Reshaping a nanobody against Csm2

An aspartate on a helix of Csm2, a CRISPR system Cms protein, sat against the CDR2 loop of a 116-residue nanobody and hydrogen-bonded to its backbone. Around it lay tyrosines, prolines and charged side chains. Nobody measured binding here: every structure and outcome was computed.

Target sequence: MMNGRQEKFKKIKELKKLIDQHKGLEHINLKELLKPEGGFAKEIVREAGLTISQLRKIFAEFKAIYHKYNKNPDEAKYQMYKLYPLIQYQINRDVIEKEFGYLIFSILDSLDSNPTEQNFKRTMDFMEALVAYAKTKA

Starting nanobody: EVQLVESGGGLVQAGGSLGLSCSASGLTLSTNVNGWYRQAPGKQREFVARIGLFGKTEYADTVKGRFTISRDNAKNTVYLQMNSLKPEDTAVYYCSSRPIGGPPYWGQGTLVTVSS

In silico complex, binder last:
Amino acid sequence: MMNGRQEKFKKIKELKKLIDQHKGLEHINLKELLKPEGGFAKEIVREAGLTISQLRKIFAEFKAIYHKYNKNPDEAKYQMYKLYPLIQYQINRDVIEKEFGYLIFSILDSLDSNPTEQNFKRTMDFMEALVAYAKTKA
Amino acid sequence: EVQLVESGGGLVQAGGSLGLSCSASGLTLSTNVNGWYRQAPGKQREFVARIGLFGKTEYADTVKGRFTISRDNAKNTVYLQMNSLKPEDTAVYYCSSRPIGGPPYWGQGTLVTVSS
Repeated sequence: MMNGRQEKFKKIKELKKLIDQHKGLEHINLKELLKPEGGFAKEIVREAGLTISQLRKIFAEFKAIYHKYNKNPDEAKYQMYKLYPLIQYQINRDVIEKEFGYLIFSILDSLDSNPTEQNFKRTMDFMEALVAYAKTKA
Repeated sequence: EVQLVESGGGLVQAGGSLGLSCSASGLTLSTNVNGWYRQAPGKQREFVARIGLFGKTEYADTVKGRFTISRDNAKNTVYLQMNSLKPEDTAVYYCSSRPIGGPPYWGQGTLVTVSS
């Protein structure tokens, strides 16, 4: 059965809502986030057509933030804030689907208001899973 | 030593206004998430207001439009301006500050009593 555009991004929108409700990824079921059948990460790669090249810069930025936030919180804060225009630029150029960009904004908003160790770790776990599932398409 | 000290609590008539402040020593509020919580007698502590790392504010539905959180980085102080106060706003108000990647710190609280 053919579904409209709203159904195309169902998993992205569902995860975005959960992130907003729970102030991040830390309270979302890890199996549902990462599993290869019906999990958020794999389905989002499929829904948004994510490729390694689309994810490369975003992943590198989150990885850098993850490795510095404990010892360089001012630098981590600055780098997090600069991600907003970076993501918007990629949306504007059709490098990524806007629905995926909005999901990244929700993750950033959650780190803004709830910058716990667990939220950072789950964010990194999710980004690693996106990269992993995007590689299986290449 | 980390210390958060609330001040500005007291007795105020319903419909009135009151400003709370929270001064920090031993930590820098500009790289923390800062917030206000309150606890009425016999009730659990509840969220009132939060100001995030980038200055984005968030409020409990019960206080939205009446309360304003702000932060002065130069004074290392966070504020809660409370307007149109109601008797149900009576509580001990606690300041909180969470560093990036860490647990929150709490003040000892300041009592606000709103009389009819």

That aspartate was target D112. Nearby, the binder's CDR1 met target D74 and K77, while CDR3 reached target Y69, P115 and F120. Each candidate was made from the best design so far, called the parent, and compared with it.

The first candidate carried P99L, replacing a CDR3 proline that grazed target P115. In silico, affinity fell sharply. No reliable binding mode emerged, so perhaps the rigid proline had been shaping the loop. It stayed.

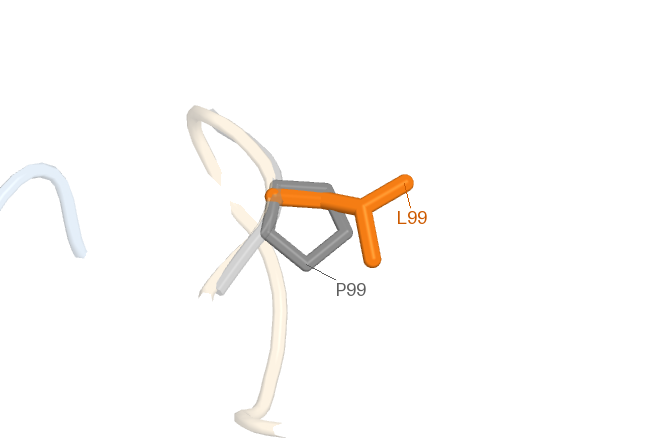
P99L, with no target residue near enough to draw; close-ups show old side chains in gray, new ones in orange and target residues in blue. The close-ups each come from a single predicted structure, whose polar contacts are dashed; the text counts only contacts that most of the models share.

T31I changed a CDR1 threonine resting against target D74. The computed verdict was neutral for binding. Isoleucine touched target P73 as well, apparently to little benefit, and was not kept.

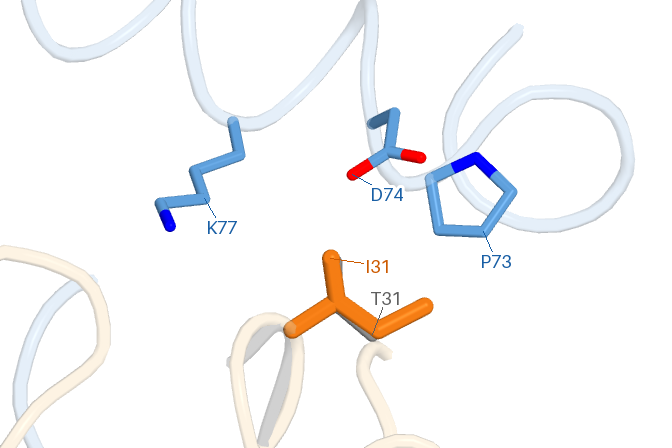
T31I beside target P73, D74 and K77.

R50D/R98T replaced two arginines. In CDR2, R50 touched target S113 and lay near the like-charged target K23; in CDR3, R98 leaned on target P115 and T116. The predicted effect was strongly unfavorable. The nanobody could not be placed with confidence, possibly through lost packing or the large shift in charge, and both substitutions were dropped.

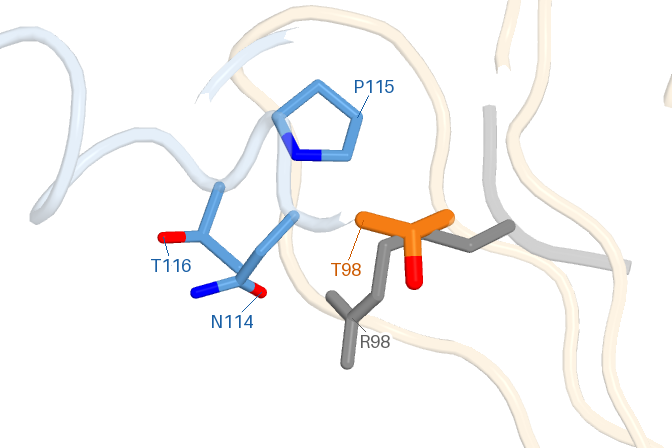
R98T beside target N114, P115 and T116.

S30D altered a CDR1 serine whose backbone hydrogen-bonded to target K77. Binding was expected to be about as strong as before. Aspartate kept that bond and added a salt bridge to the same lysine, but repulsion from target D74 may have cancelled the gain. Serine stayed.

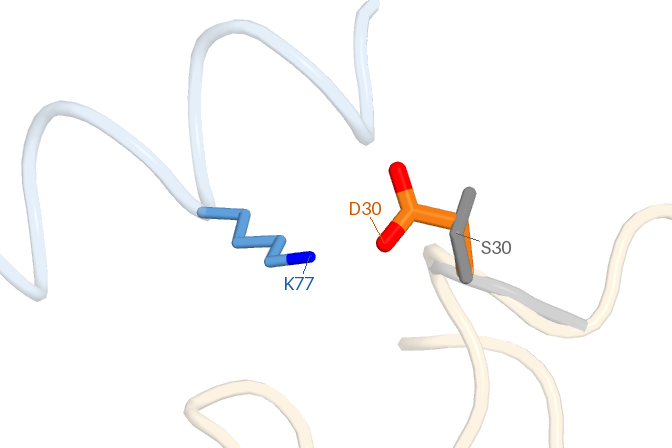
S30D beside target K77.

R50K/E58Y changed two CDR2 residues near target K23: the arginine touching target S113, and a glutamate salt-bridged to that lysine. With both included, the binder was predicted to outbind the parent. K50 hydrogen-bonded to the backbone of target S113, Y58 hydrogen-bonded to target D112, and both lay against that serine. These contacts, with relief of the charge repulsion, plausibly outweighed the lost salt bridge, though neither substitution was tried alone. This candidate became the parent.

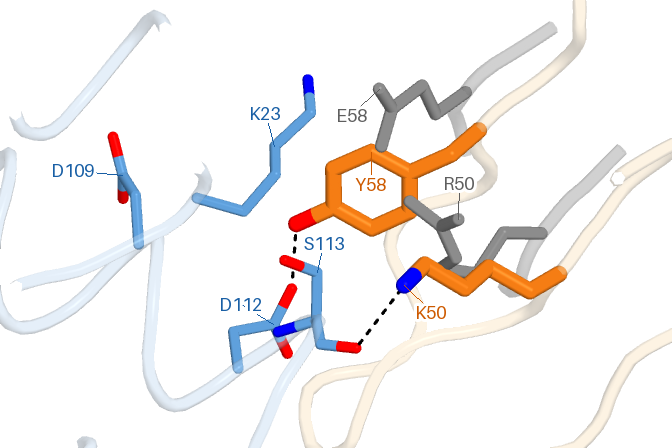
R50K/E58Y with target K23, D109, D112 and S113.

L53F/Y58I replaced that tyrosine along with a CDR2 leucine, which nestled among target K77, D112 and P115 and bonded to the aspartate through its backbone. The modelled binder was far looser than the parent and found no dependable position. Phenylalanine may have crowded the site, and isoleucine lacked the hydroxyl that had reached target D112. Neither was kept.

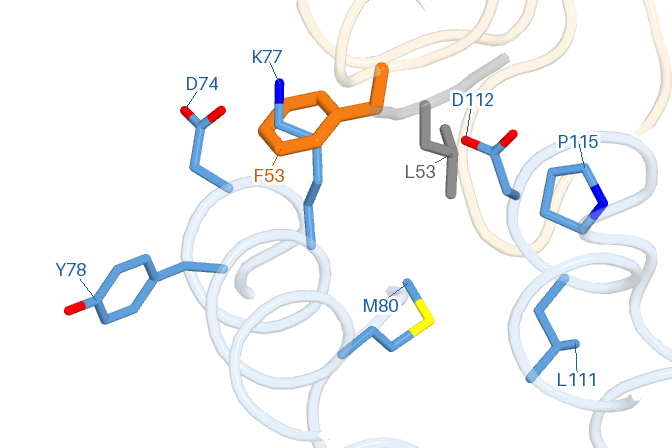
L53F, laid onto the parent's pose, with target D74, K77, Y78, M80, L111, D112 and P115.

G52D gave a side chain to a CDR2 glycine that only brushed target D112. Computed affinity dropped steeply, leaving no convincing complex. The loop may have had no room there, particularly for an acid beside another acid. Glycine stayed.

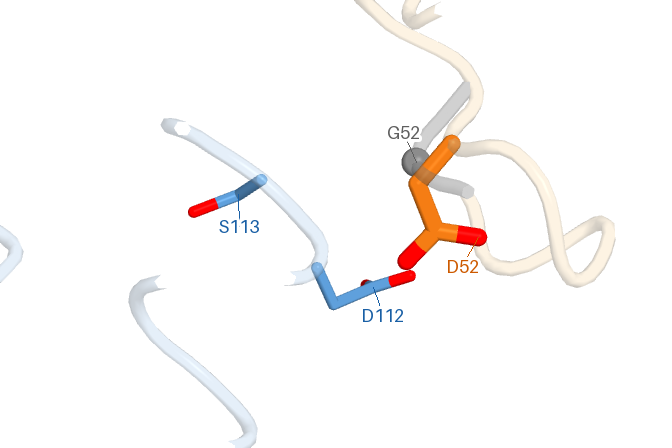
G52D, laid onto the parent's pose, with target D112 and S113.

I100W enlarged a CDR3 residue lying against target Y69, P73 and F120. The substitution was predicted to destabilize binding. Tryptophan gained target I65, A76, K77, M80 and P115 but lost P73. The wider contact did not explain the result, although fitting so large a ring may have strained the loop. It was discarded.

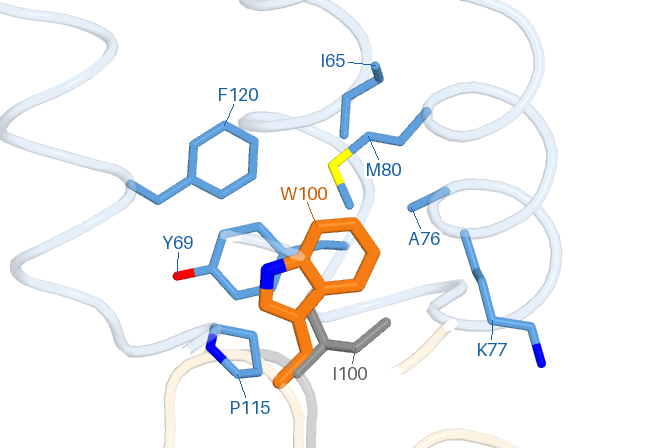
I100W among target I65, Y69, A76, K77, M80, P115 and F120.

L53M swapped the leucine between target K77, D112 and P115 for a longer, unbranched side chain. The modelled effect was highly unfavorable. Methionine reached target M80 and left P115, which binder I100 now touched, while binder Y58 lost its hydrogen bond to target D112. Even this conservative change seemed to disturb how CDR2 sat, and leucine remained.

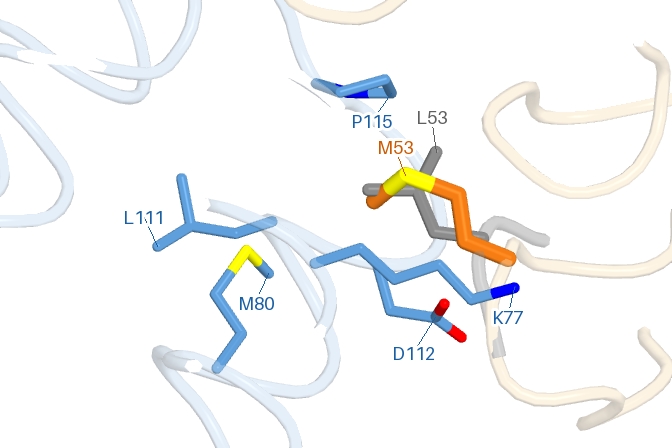
L53M with target K77, M80, L111, D112 and P115.

G52M/F54K changed the glycine beside target D112 and a CDR2 phenylalanine surrounded by target K77, M80, Y81, Y84 and D112. Binding was expected to become much weaker. The docking was uncertain, perhaps because methionine crowded the loop, or because lysine brought charge into a largely hydrophobic patch. The parent stood.

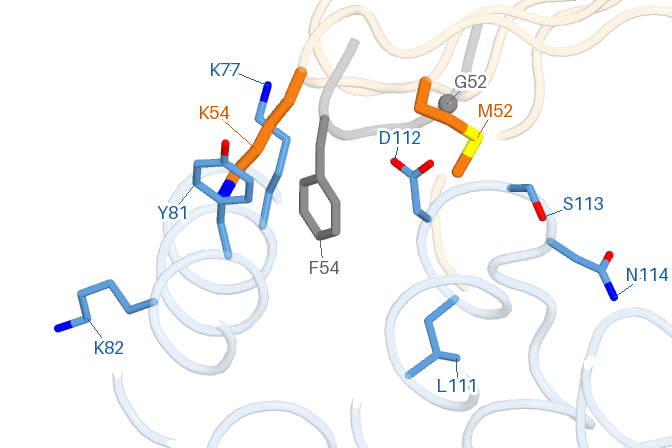
G52M/F54K, laid onto the parent's pose, with target K77, Y81, K82, L111, D112, S113 and N114.

L53T put a small polar residue in place of the leucine touching target K77, D112 and P115. With it, the binder was predicted to fall far short of the parent. Threonine added hydrogen bonds to target D112 but stayed packed only against P115, and binder K50 came near the like-charged target K23. The extra bonds apparently could not replace leucine's nonpolar fit, and threonine was rejected.

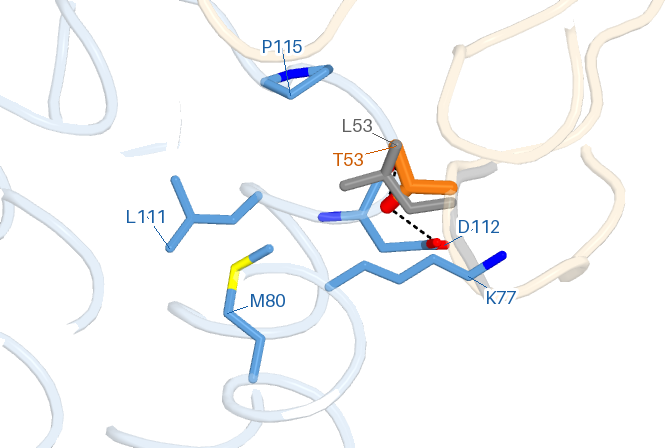
L53T with target K77, M80, L111, D112 and P115.

Y58A trimmed the tyrosine that bonded to target D112 and rested on S113. This binder was computed to be much looser. Alanine made no lasting contact, and binder K50 lost its hold on target S113, although binder T31 and I100 picked up target P73 and P115, respectively. The tyrosine, which stayed, probably steadied its neighbor as well as making contacts itself.

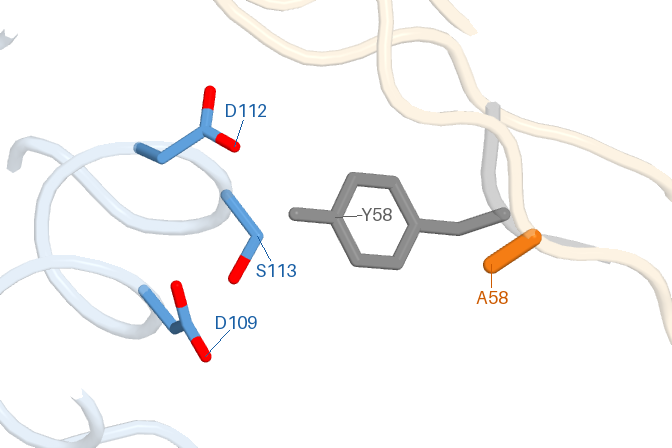
Y58A with target D109, D112 and S113.

I100Q placed an amide where isoleucine met target Y69, P73 and F120. In silico, affinity rose. Glutamine preserved that packing and hydrogen-bonded to the backbone of target P73, which binder T31 now touched too. Its slim side chain likely filled the space while offering a polar tip to the helix. The parent now carried R50K/E58Y/I100Q.

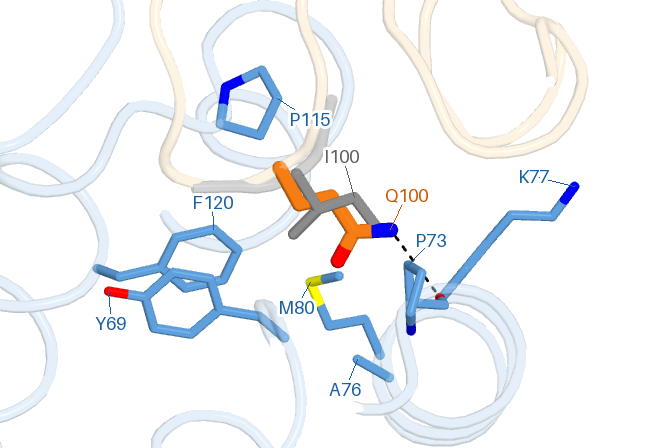
I100Q among target Y69, P73, A76, K77, M80, P115 and F120.

F54R replaced the ring held by target K77, M80, Y81, Y84 and D112. The predicted verdict was severely destabilizing for binding. No trustworthy arrangement appeared, suggesting that a positive charge was a poor match for this greasy patch beside a lysine. Phenylalanine stayed.

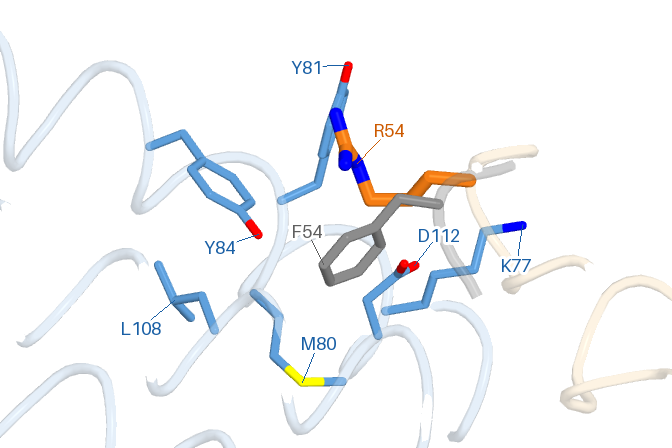
F54R, laid onto the parent's pose, with target K77, M80, Y81, Y84, L108 and D112.

T31R/K56E changed the threonine against target P73 and D74, and a CDR2 lysine that had begun salt-bridged to target D109 but now only skimmed D112. The computed effect on binding was very unfavorable, with no settled placement. Arginine may have been too bulky, or glutamate repelled by the target's aspartates. Both were dropped.

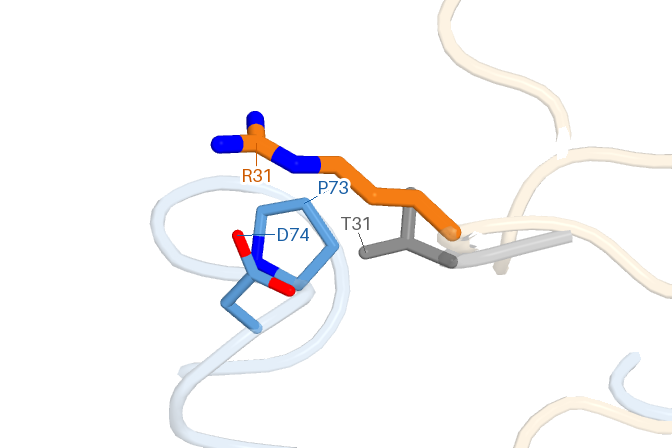
T31R, laid onto the parent's pose, with target P73 and D74.

F54L/G101F altered the phenylalanine beside target M80, Y81 and Y84, and a CDR3 glycine bonded backbone to backbone with target P115. Much weaker binding was predicted. The complex was too uncertain to interpret, but leucine may have underfilled the patch, or the new ring may have displaced CDR3. Neither carried forward.

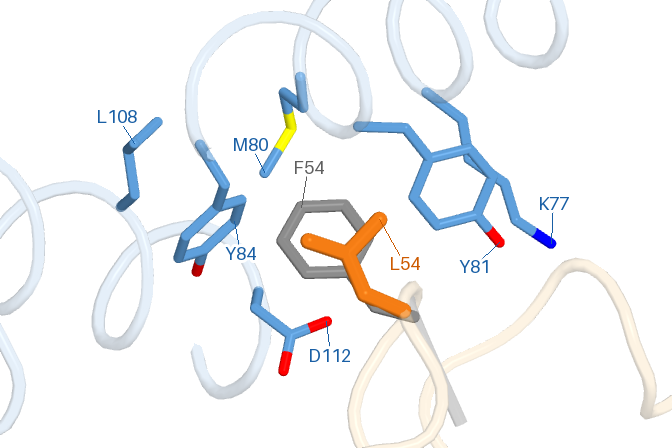
F54L with target K77, M80, Y81, Y84, L108 and D112.

L53P replaced the leucine that touched target K77 and P115 and used its backbone to bond to target D112. With proline, the binder was expected to trail the parent by a wide margin. No credible bound structure resulted, plausibly because proline lacked both leucine's shape and a backbone amide hydrogen. It was not kept.

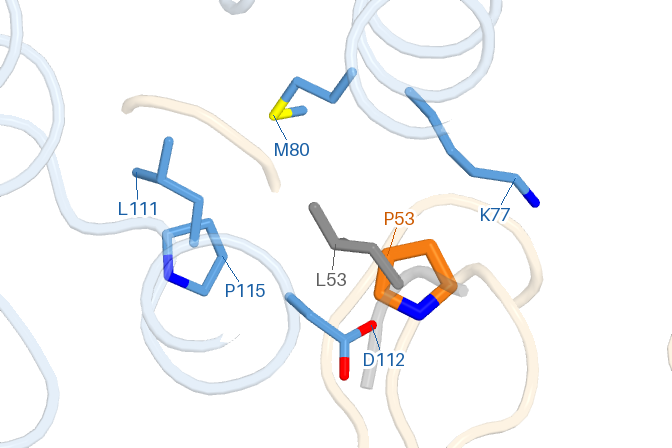
L53P, laid onto the parent's pose, with target K77, M80, L111, D112 and P115.

The best design overall was R50K/E58Y/I100Q, with a confidently modelled interface and far better predicted binding than the starting nanobody.

Final sequence: EVQLVESGGGLVQAGGSLGLSCSASGLTLSTNVNGWYRQAPGKQREFVAKIGLFGKTYYADTVKGRFTISRDNAKNTVYLQMNSLKPEDTAVYYCSSRPQGGPPYWGQGTLVTVSS

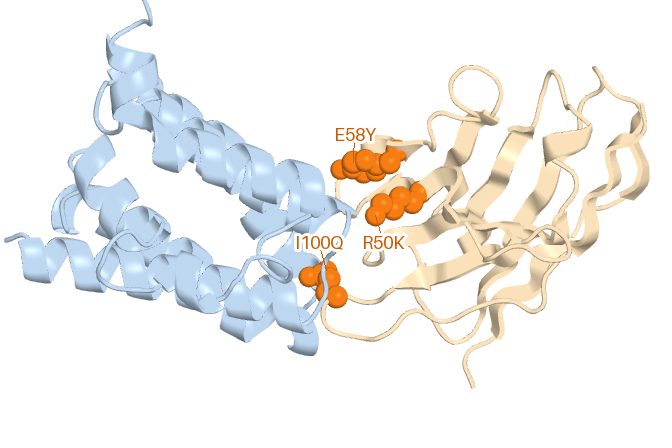
The final complex, with the target in pale blue, the binder in pale orange and the side chains of R50K/E58Y/I100Q as orange spheres.

The predictions favored a binder whose CDR2 fitted closely around target D112: glycine at 52, leucine at 53, and phenylalanine at 54 against target M80, Y81 and Y84. Beside these, they preferred lysine at binder position 50 together with tyrosine at 58, hydrogen-bonding to target S113 and D112. In CDR3 they favored proline at 99 and a slender, polar glutamine at 100, with R98 and G101 retained against target P115. CDR1 tolerated S30D or T31I without benefit.

The predictions argued against reshaping binder L53, putting charge at 52 or 54, trimming Y58, or placing a bulky ring at 100. Added contacts alone were not enough: the favored designs gained hydrogen bonds while keeping the packing they already had.